# Shaping a minibinder against an archaeal Mov34/MPN/PAD-1 family protein

The site on this archaeal Mov34/MPN/PAD-1 family protein posed a mixed chemical problem. Aromatic and aliphatic side chains lay alongside charged groups and loop backbone, so a binder had to cover greasy surface without stranding polar atoms that would otherwise bond to water.

Target sequence: MPVQKVVFQSDVVDSLLSYSRMAYPNEGILILRGKSKKGVAEVNSVMVPPAAVHGGTFSSFNWFMLPIDMSYLGVAHSHPSGNNTPSDQDLLHSTGRLMVIMGYPYATERDLGVYDHNGKRLPFEVKRG

The starting design was a helical minibinder of 82 residues: MSFEDLGFSPKRAARLERVLERARERRAREGPPPTPEEVEAAVEFLERLRALSDEEFDELIDNMGRQRERQVLIAYDYLAAQ

All structures and binding effects described here were predicted by computer, not measured at the bench. Each step was made on the current lead, the best design up to that point, and compared with it.

## Step 1: E to F at position 30

E30, in the binder's first helix, had no stable contact with the target. With phenylalanine there, the design ranked far better and became the current lead. The ring settled against target L92, probably gaining by covering a hydrophobic side chain for which glutamate was a poor partner.

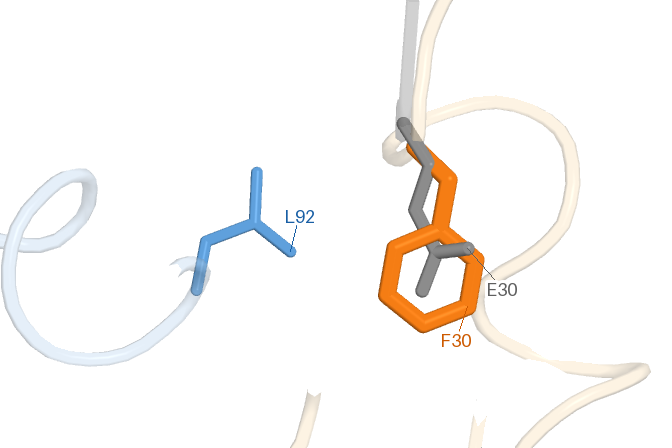
E to F at position 30 beside target L92, with the old side chain in gray, the new one in orange and the target in blue. In every panel, a dashed line is a polar contact in that particular model; the text follows the consensus of the predictions, so the two can differ.

## Step 2: R to L at position 48, N to D at position 63

Binder R48 lay against target I68. Binder N63 hydrogen-bonded to the backbone of target M1 and V3 and touched P2 and R97. The pair was predicted to weaken binding greatly and was dropped.

L48 still reached I68, and D63 gained a salt bridge to target R97 and contact with H117. However, its bond to M1 disappeared, and binder D62 let go of M1 and P2. Aspartate lacks the amide's hydrogen-bond donor, which may have loosened the hold on the target's N-terminus, although neither mutation was tested alone.

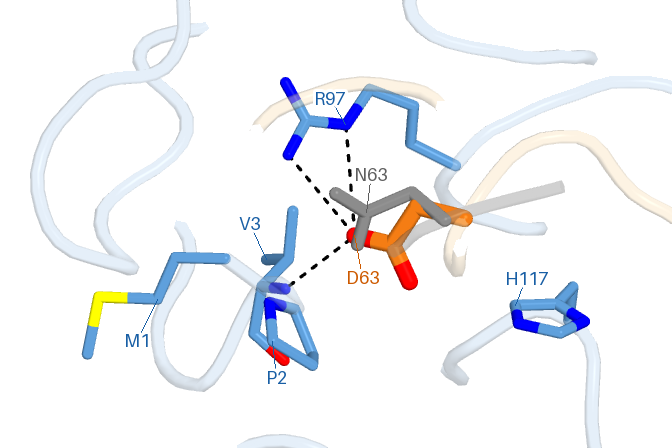
N to D at position 63, with target M1, P2, V3, R97 and H117.

## Step 3: E to L at position 38, M to Q at position 64

E38, in the binder's second helix, rested on target F64, while the binder's loop residue M64 only grazed target H117. This variant ranked far worse and was discarded. It could not be placed reliably on the target, leaving no contacts to explain the loss.

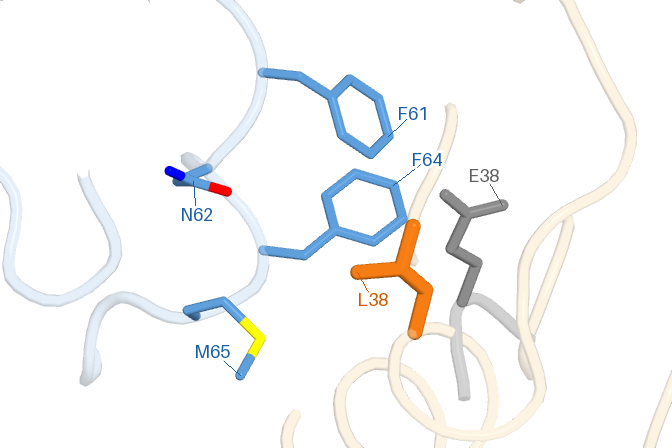
E to L at position 38, with target F61, N62, F64 and M65.

## Step 4: R to A at position 29, D to E at position 62

Binder R29 brushed target D88 and L92. Binder D62 bonded to the backbone of target M1 and sat against M1 and P2. The result ranked worse, so the current lead stood.

A29 touched L92 and E62 kept the hydrogen bond, but the packing at position 62 was gone, and binder N63 lost P2. The longer acid may have fitted the terminus less snugly, though removing the arginine could also have mattered.

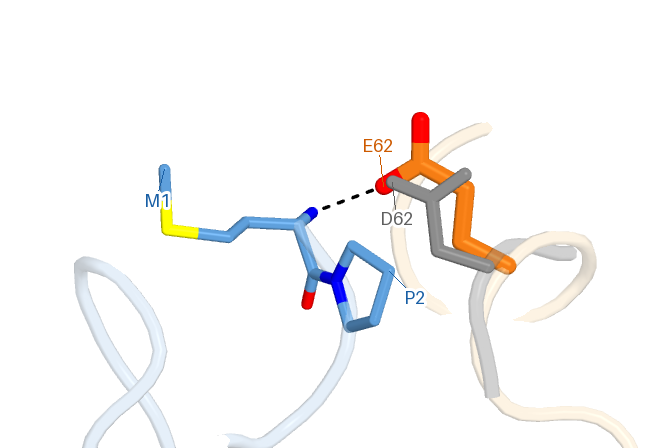
D to E at position 62, with target M1 and P2.

## Step 5: D to Q at position 62, R to M at position 66

Binder D62 held target M1 and P2. R66, in the fourth helix, lay across target L91 and L92 while its backbone bonded to S94. Predicted binding weakened sharply, and neither mutation was kept.

M66 reproduced the arginine's contacts and Q62 still held M1, but both Q62 and binder N63 were off P2. Hydrogen bonds from N63 to M1 and from binder E59 to target S36 also went. These losses apparently outweighed new contacts elsewhere.

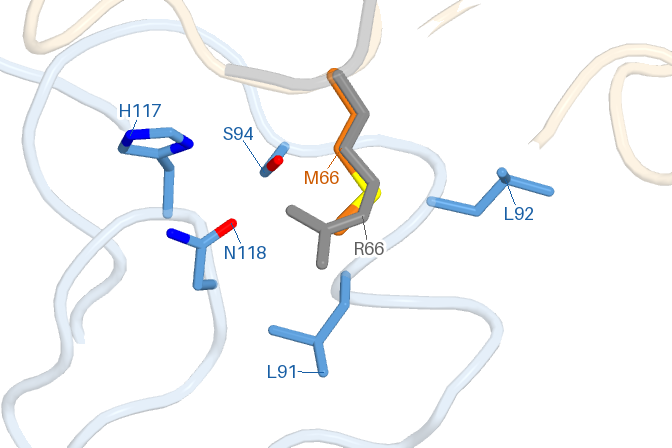
R to M at position 66, with target L91, L92, S94, H117 and N118.

## Step 6: E to F at position 59

E59, in the binder's third helix, made a hydrogen bond to target S36 and a salt bridge with R97. The mutant ranked far worse and was set aside. Its ring touched target S36, M70 and R97, but the polar interactions vanished and binder R48 left target I68. The added packing probably could not repay the lost charge pairing.

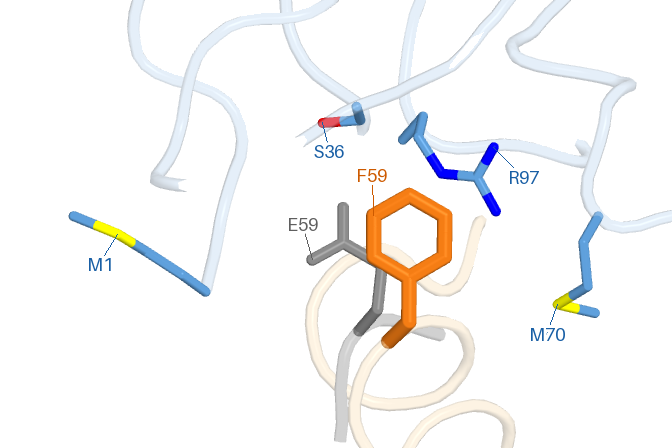
E to F at position 59, with target M1, S36, M70 and R97.

## Step 7: E to N at position 56, E to D at position 59

Binder E56 leaned on target M70, a helical turn from E59 and its bonds to target S36 and R97. Together the mutations were predicted to strengthen binding, and both joined F30 in the current lead.

N56 stayed on M70, and D59 kept the salt bridge while giving up S36. Read with step 6, this suggested that the charge mattered more than the S36 bond. Farther away, binder R29 and Q67 picked up target L92 and F64, respectively. The gain could not be assigned to either mutation.

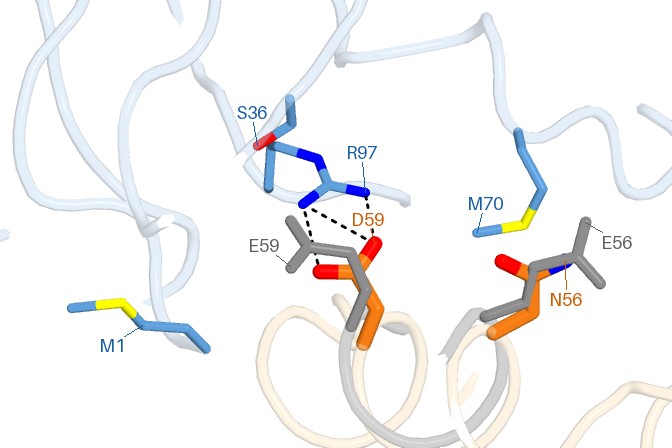
E to D at position 59 and E to N at position 56, with target M1, S36, M70 and R97.

## Step 8: F to I at position 30, R to Y at position 66

Binder F30 and R66 both covered target L92, with R66 also reaching L91. Replacing them gave a design that ranked far worse, so both were retained.

I30 made no lasting contact, Y66 kept L92 and the backbone bonds to target S94 but lost L91, and binder R29 came off L92. Uncovering these leucines was a plausible cause, consistent with step 1.

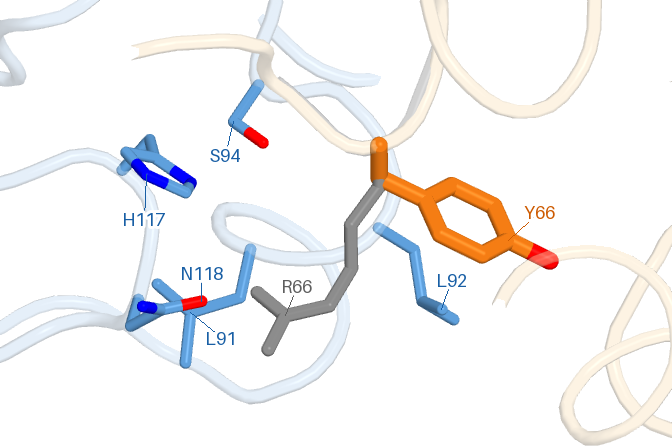
R to Y at position 66, with target L91, L92, S94, H117 and N118.

## Step 9: N to I at position 56

Binder N56 sat against target M70. Isoleucine was predicted to weaken binding greatly, and asparagine stayed. I56 still touched M70, while binder R68 lost target T95 and binder D62 gained a backbone bond to target H117. These shifts did not explain so large an effect. A β-branched, nonpolar residue may simply have suited this helical position poorly.

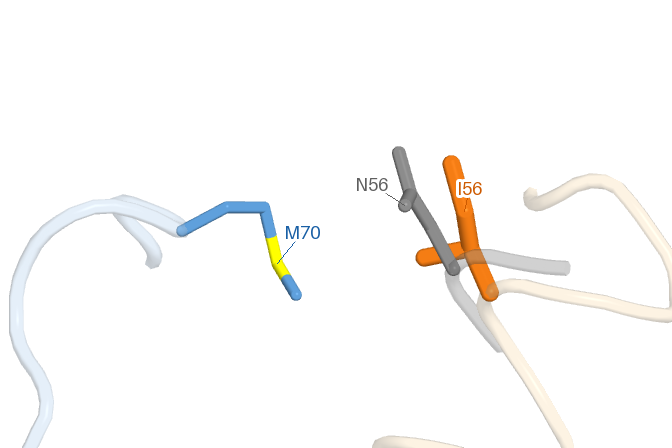
N to I at position 56, with target M70.

## Step 10: L to F at position 52

L52, in a binder loop, made no consistent contact with the target. The ranking was essentially unchanged, and the mutation was not carried forward. F52 did reach target I68 and M70, while binder R68 traded target T95 for I68. Perhaps the ring added little to a patch that the binder already covered.

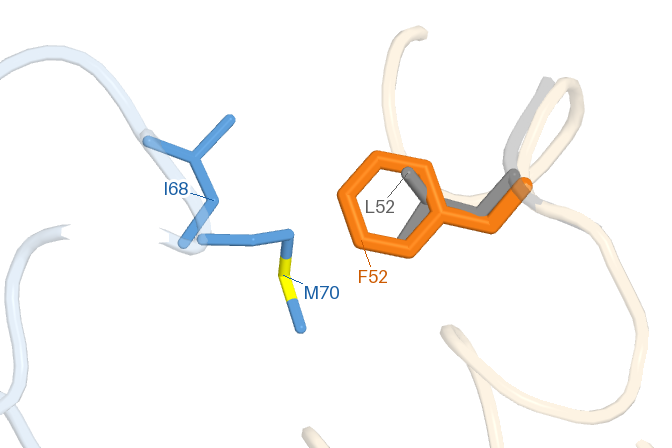
L to F at position 52, with target I68 and M70.

## Step 11: Q to L at position 67, R to Y at position 70

Binder Q67 touched target F64, H93 and T95 and bonded to the backbone of L92 and S94. Binder R70 also lay on F64. The double mutant ranked better and took over as the current lead.

L67 kept the glutamine's packing partners, added target W63, and bonded to L92 and S94 through its own backbone. Y70 stayed on F64, although binder I74 lost it. Leucine and tyrosine probably matched this aromatic patch better, but their contributions were not separated.

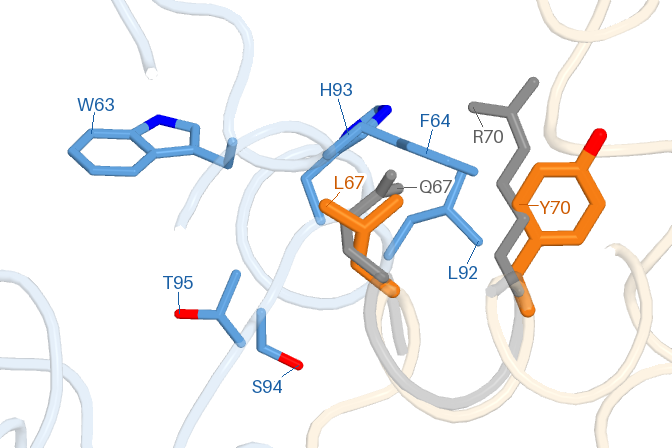
Q to L at position 67 and R to Y at position 70, with target W63, F64, L92, H93, S94 and T95.

## Step 12: L to M at position 60, R to N at position 66

Binder L60 contacted target I68, and binder R66 spanned target L91 and L92. This combination ranked worse and went no further.

M60 added contact with target M70. N66 exchanged packing against L91 for a hydrogen bond to its backbone, and binder L67 lost its backbone bond to L92. The short amide may have covered the leucines less well, though the methionine could have shared the blame.

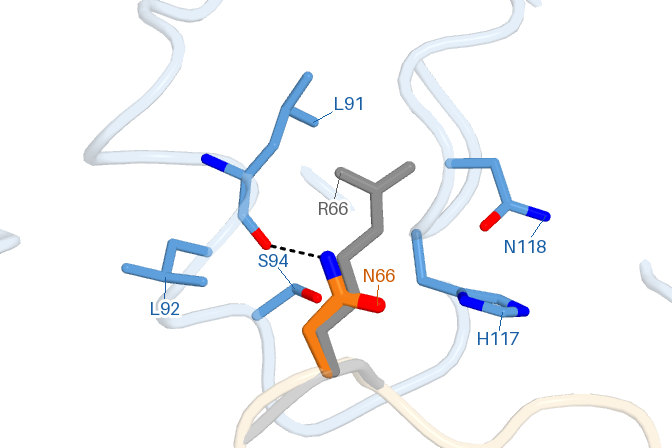
R to N at position 66, with target L91, L92, S94, H117 and N118.

## Step 13: R to Y at position 29, D to F at position 62

Binder R29 now rested on target L92, and binder D62 still gripped target M1 and P2. A large loss of predicted binding followed, leaving the current lead in place. Y29 kept L92, whereas F62 touched only P2. A phenyl ring cannot replace the hydrogen bond to M1, which was a likely part of the cost.

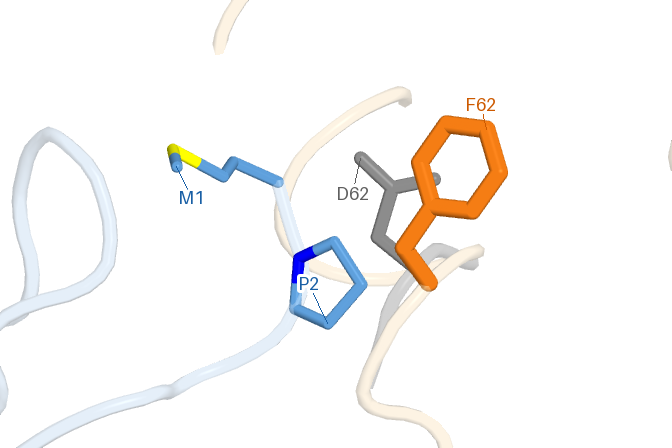
D to F at position 62, with target M1 and P2.

## Step 14: D to P at position 62, L to I at position 67

Binder D62 engaged the target's N-terminus, and binder L67 nestled among target W63, F64, H93 and T95. The variant ranked far worse and was rejected.

P62 left M1 and P2, making only a backbone bond to target H117. I67 lost T95 and the backbone bond to target L92. Proline and β-branched residues both tend to disfavor helices, so either could have disturbed the local geometry.

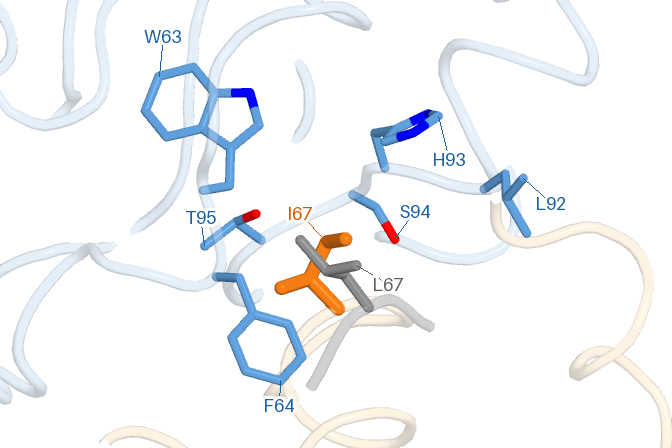
L to I at position 67, with target W63, F64, L92, H93, S94 and T95.

## Step 15: R to I at position 48, D to I at position 62

Binder R48 touched target I68, while binder D62 bonded to target M1 and lay against P2. The isoleucines were predicted to weaken binding substantially and were not adopted.

Both preserved the old packing, but I62 lost the M1 hydrogen bond, its backbone bonding to target H117 instead. Binder L60 also slipped off I68, and binder R68 lost its bond to the backbone of target P67. Nonpolar contact alone seemed insufficient at the terminus, although position 48 may have contributed.

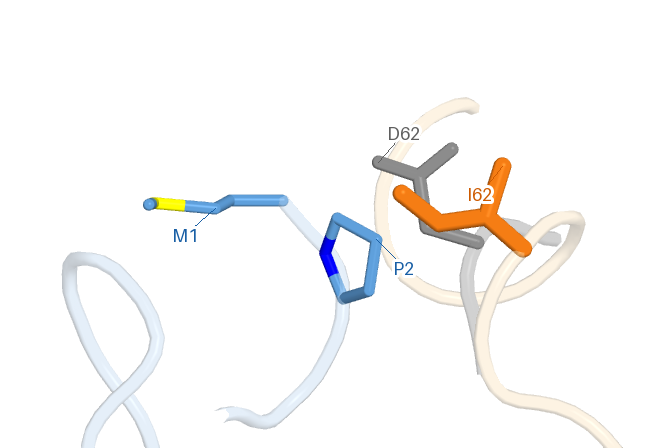
D to I at position 62, with target M1 and P2.

## Step 16: V to L at position 39, N to V at position 63

Binder V39 made glancing contact with target F64, and binder N63 bridged the backbone of target M1 and V3. The design ranked worse than the current lead, which was kept.

L39 found no stable partner. V63 sat against target P2, R97 and H117 and made a backbone bond to R97, but the M1 and V3 bonds were gone, and binder D62 again released the terminus. As in step 2, the amide appeared to support its neighbor's contacts as well as its own.

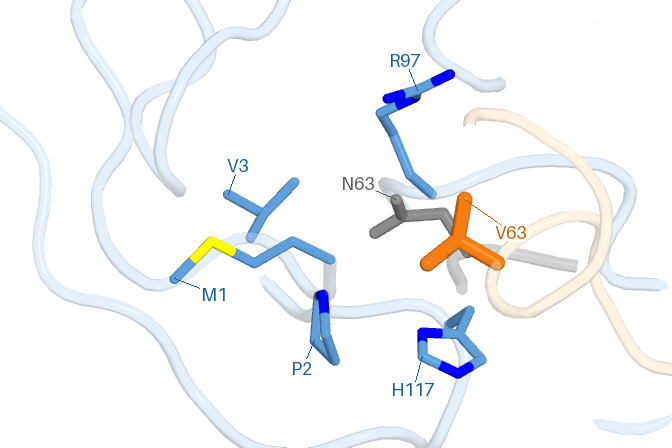
N to V at position 63, with target M1, P2, V3, R97 and H117.

## The final design

The best design came from step 11 and ranked far better than the start, with a confidently predicted interface. It carried E to F at position 30, E to N at position 56, E to D at position 59, Q to L at position 67 and R to Y at position 70.

Final sequence: MSFEDLGFSPKRAARLERVLERARERRARFGPPPTPEEVEAAVEFLERLRALSDENFDDLIDNMGRLREYQVLIAYDYLAAQ

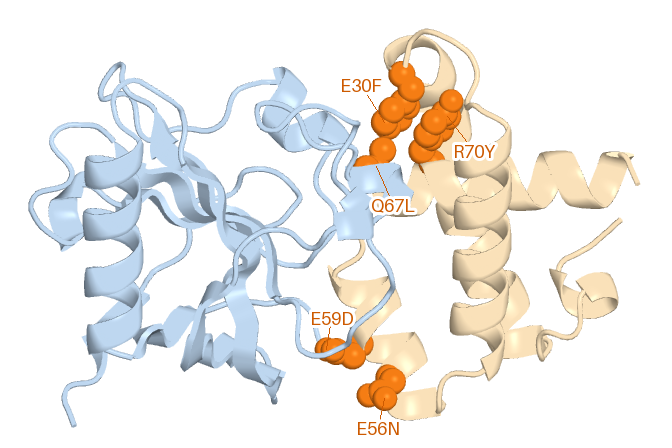
The whole final complex, with the target in pale blue, the binder in pale orange and the side chains that differ from the start as orange spheres.

## What this target wants from a binder

The predictions favored nonpolar cover in particular places. The clearest case was phenylalanine at binder position 30, over target L92. Leucine at 67 and tyrosine at 70 were favored as a pair on the patch formed by target W63 and F64.

Elsewhere they favored polar residues: an acid at binder position 59 facing target R97, asparagine at 56 beside target M70, and aspartate at 62 with asparagine at 63 along the target's N-terminus. Arginine at 66 was best left across target L91 and L92, with the backbone of binder residues 66 and 67 bonded to target S94. The evidence for positions 62, 63 and 66 was consistent but came entirely from paired mutations.

The changes to avoid, on these predictions, were hydrophobic replacements at 56, 59, 62 and 63, and anything that loosened the hold on target M1 and P2. Extra packing was no guarantee of improvement, as the ring at binder position 52 showed.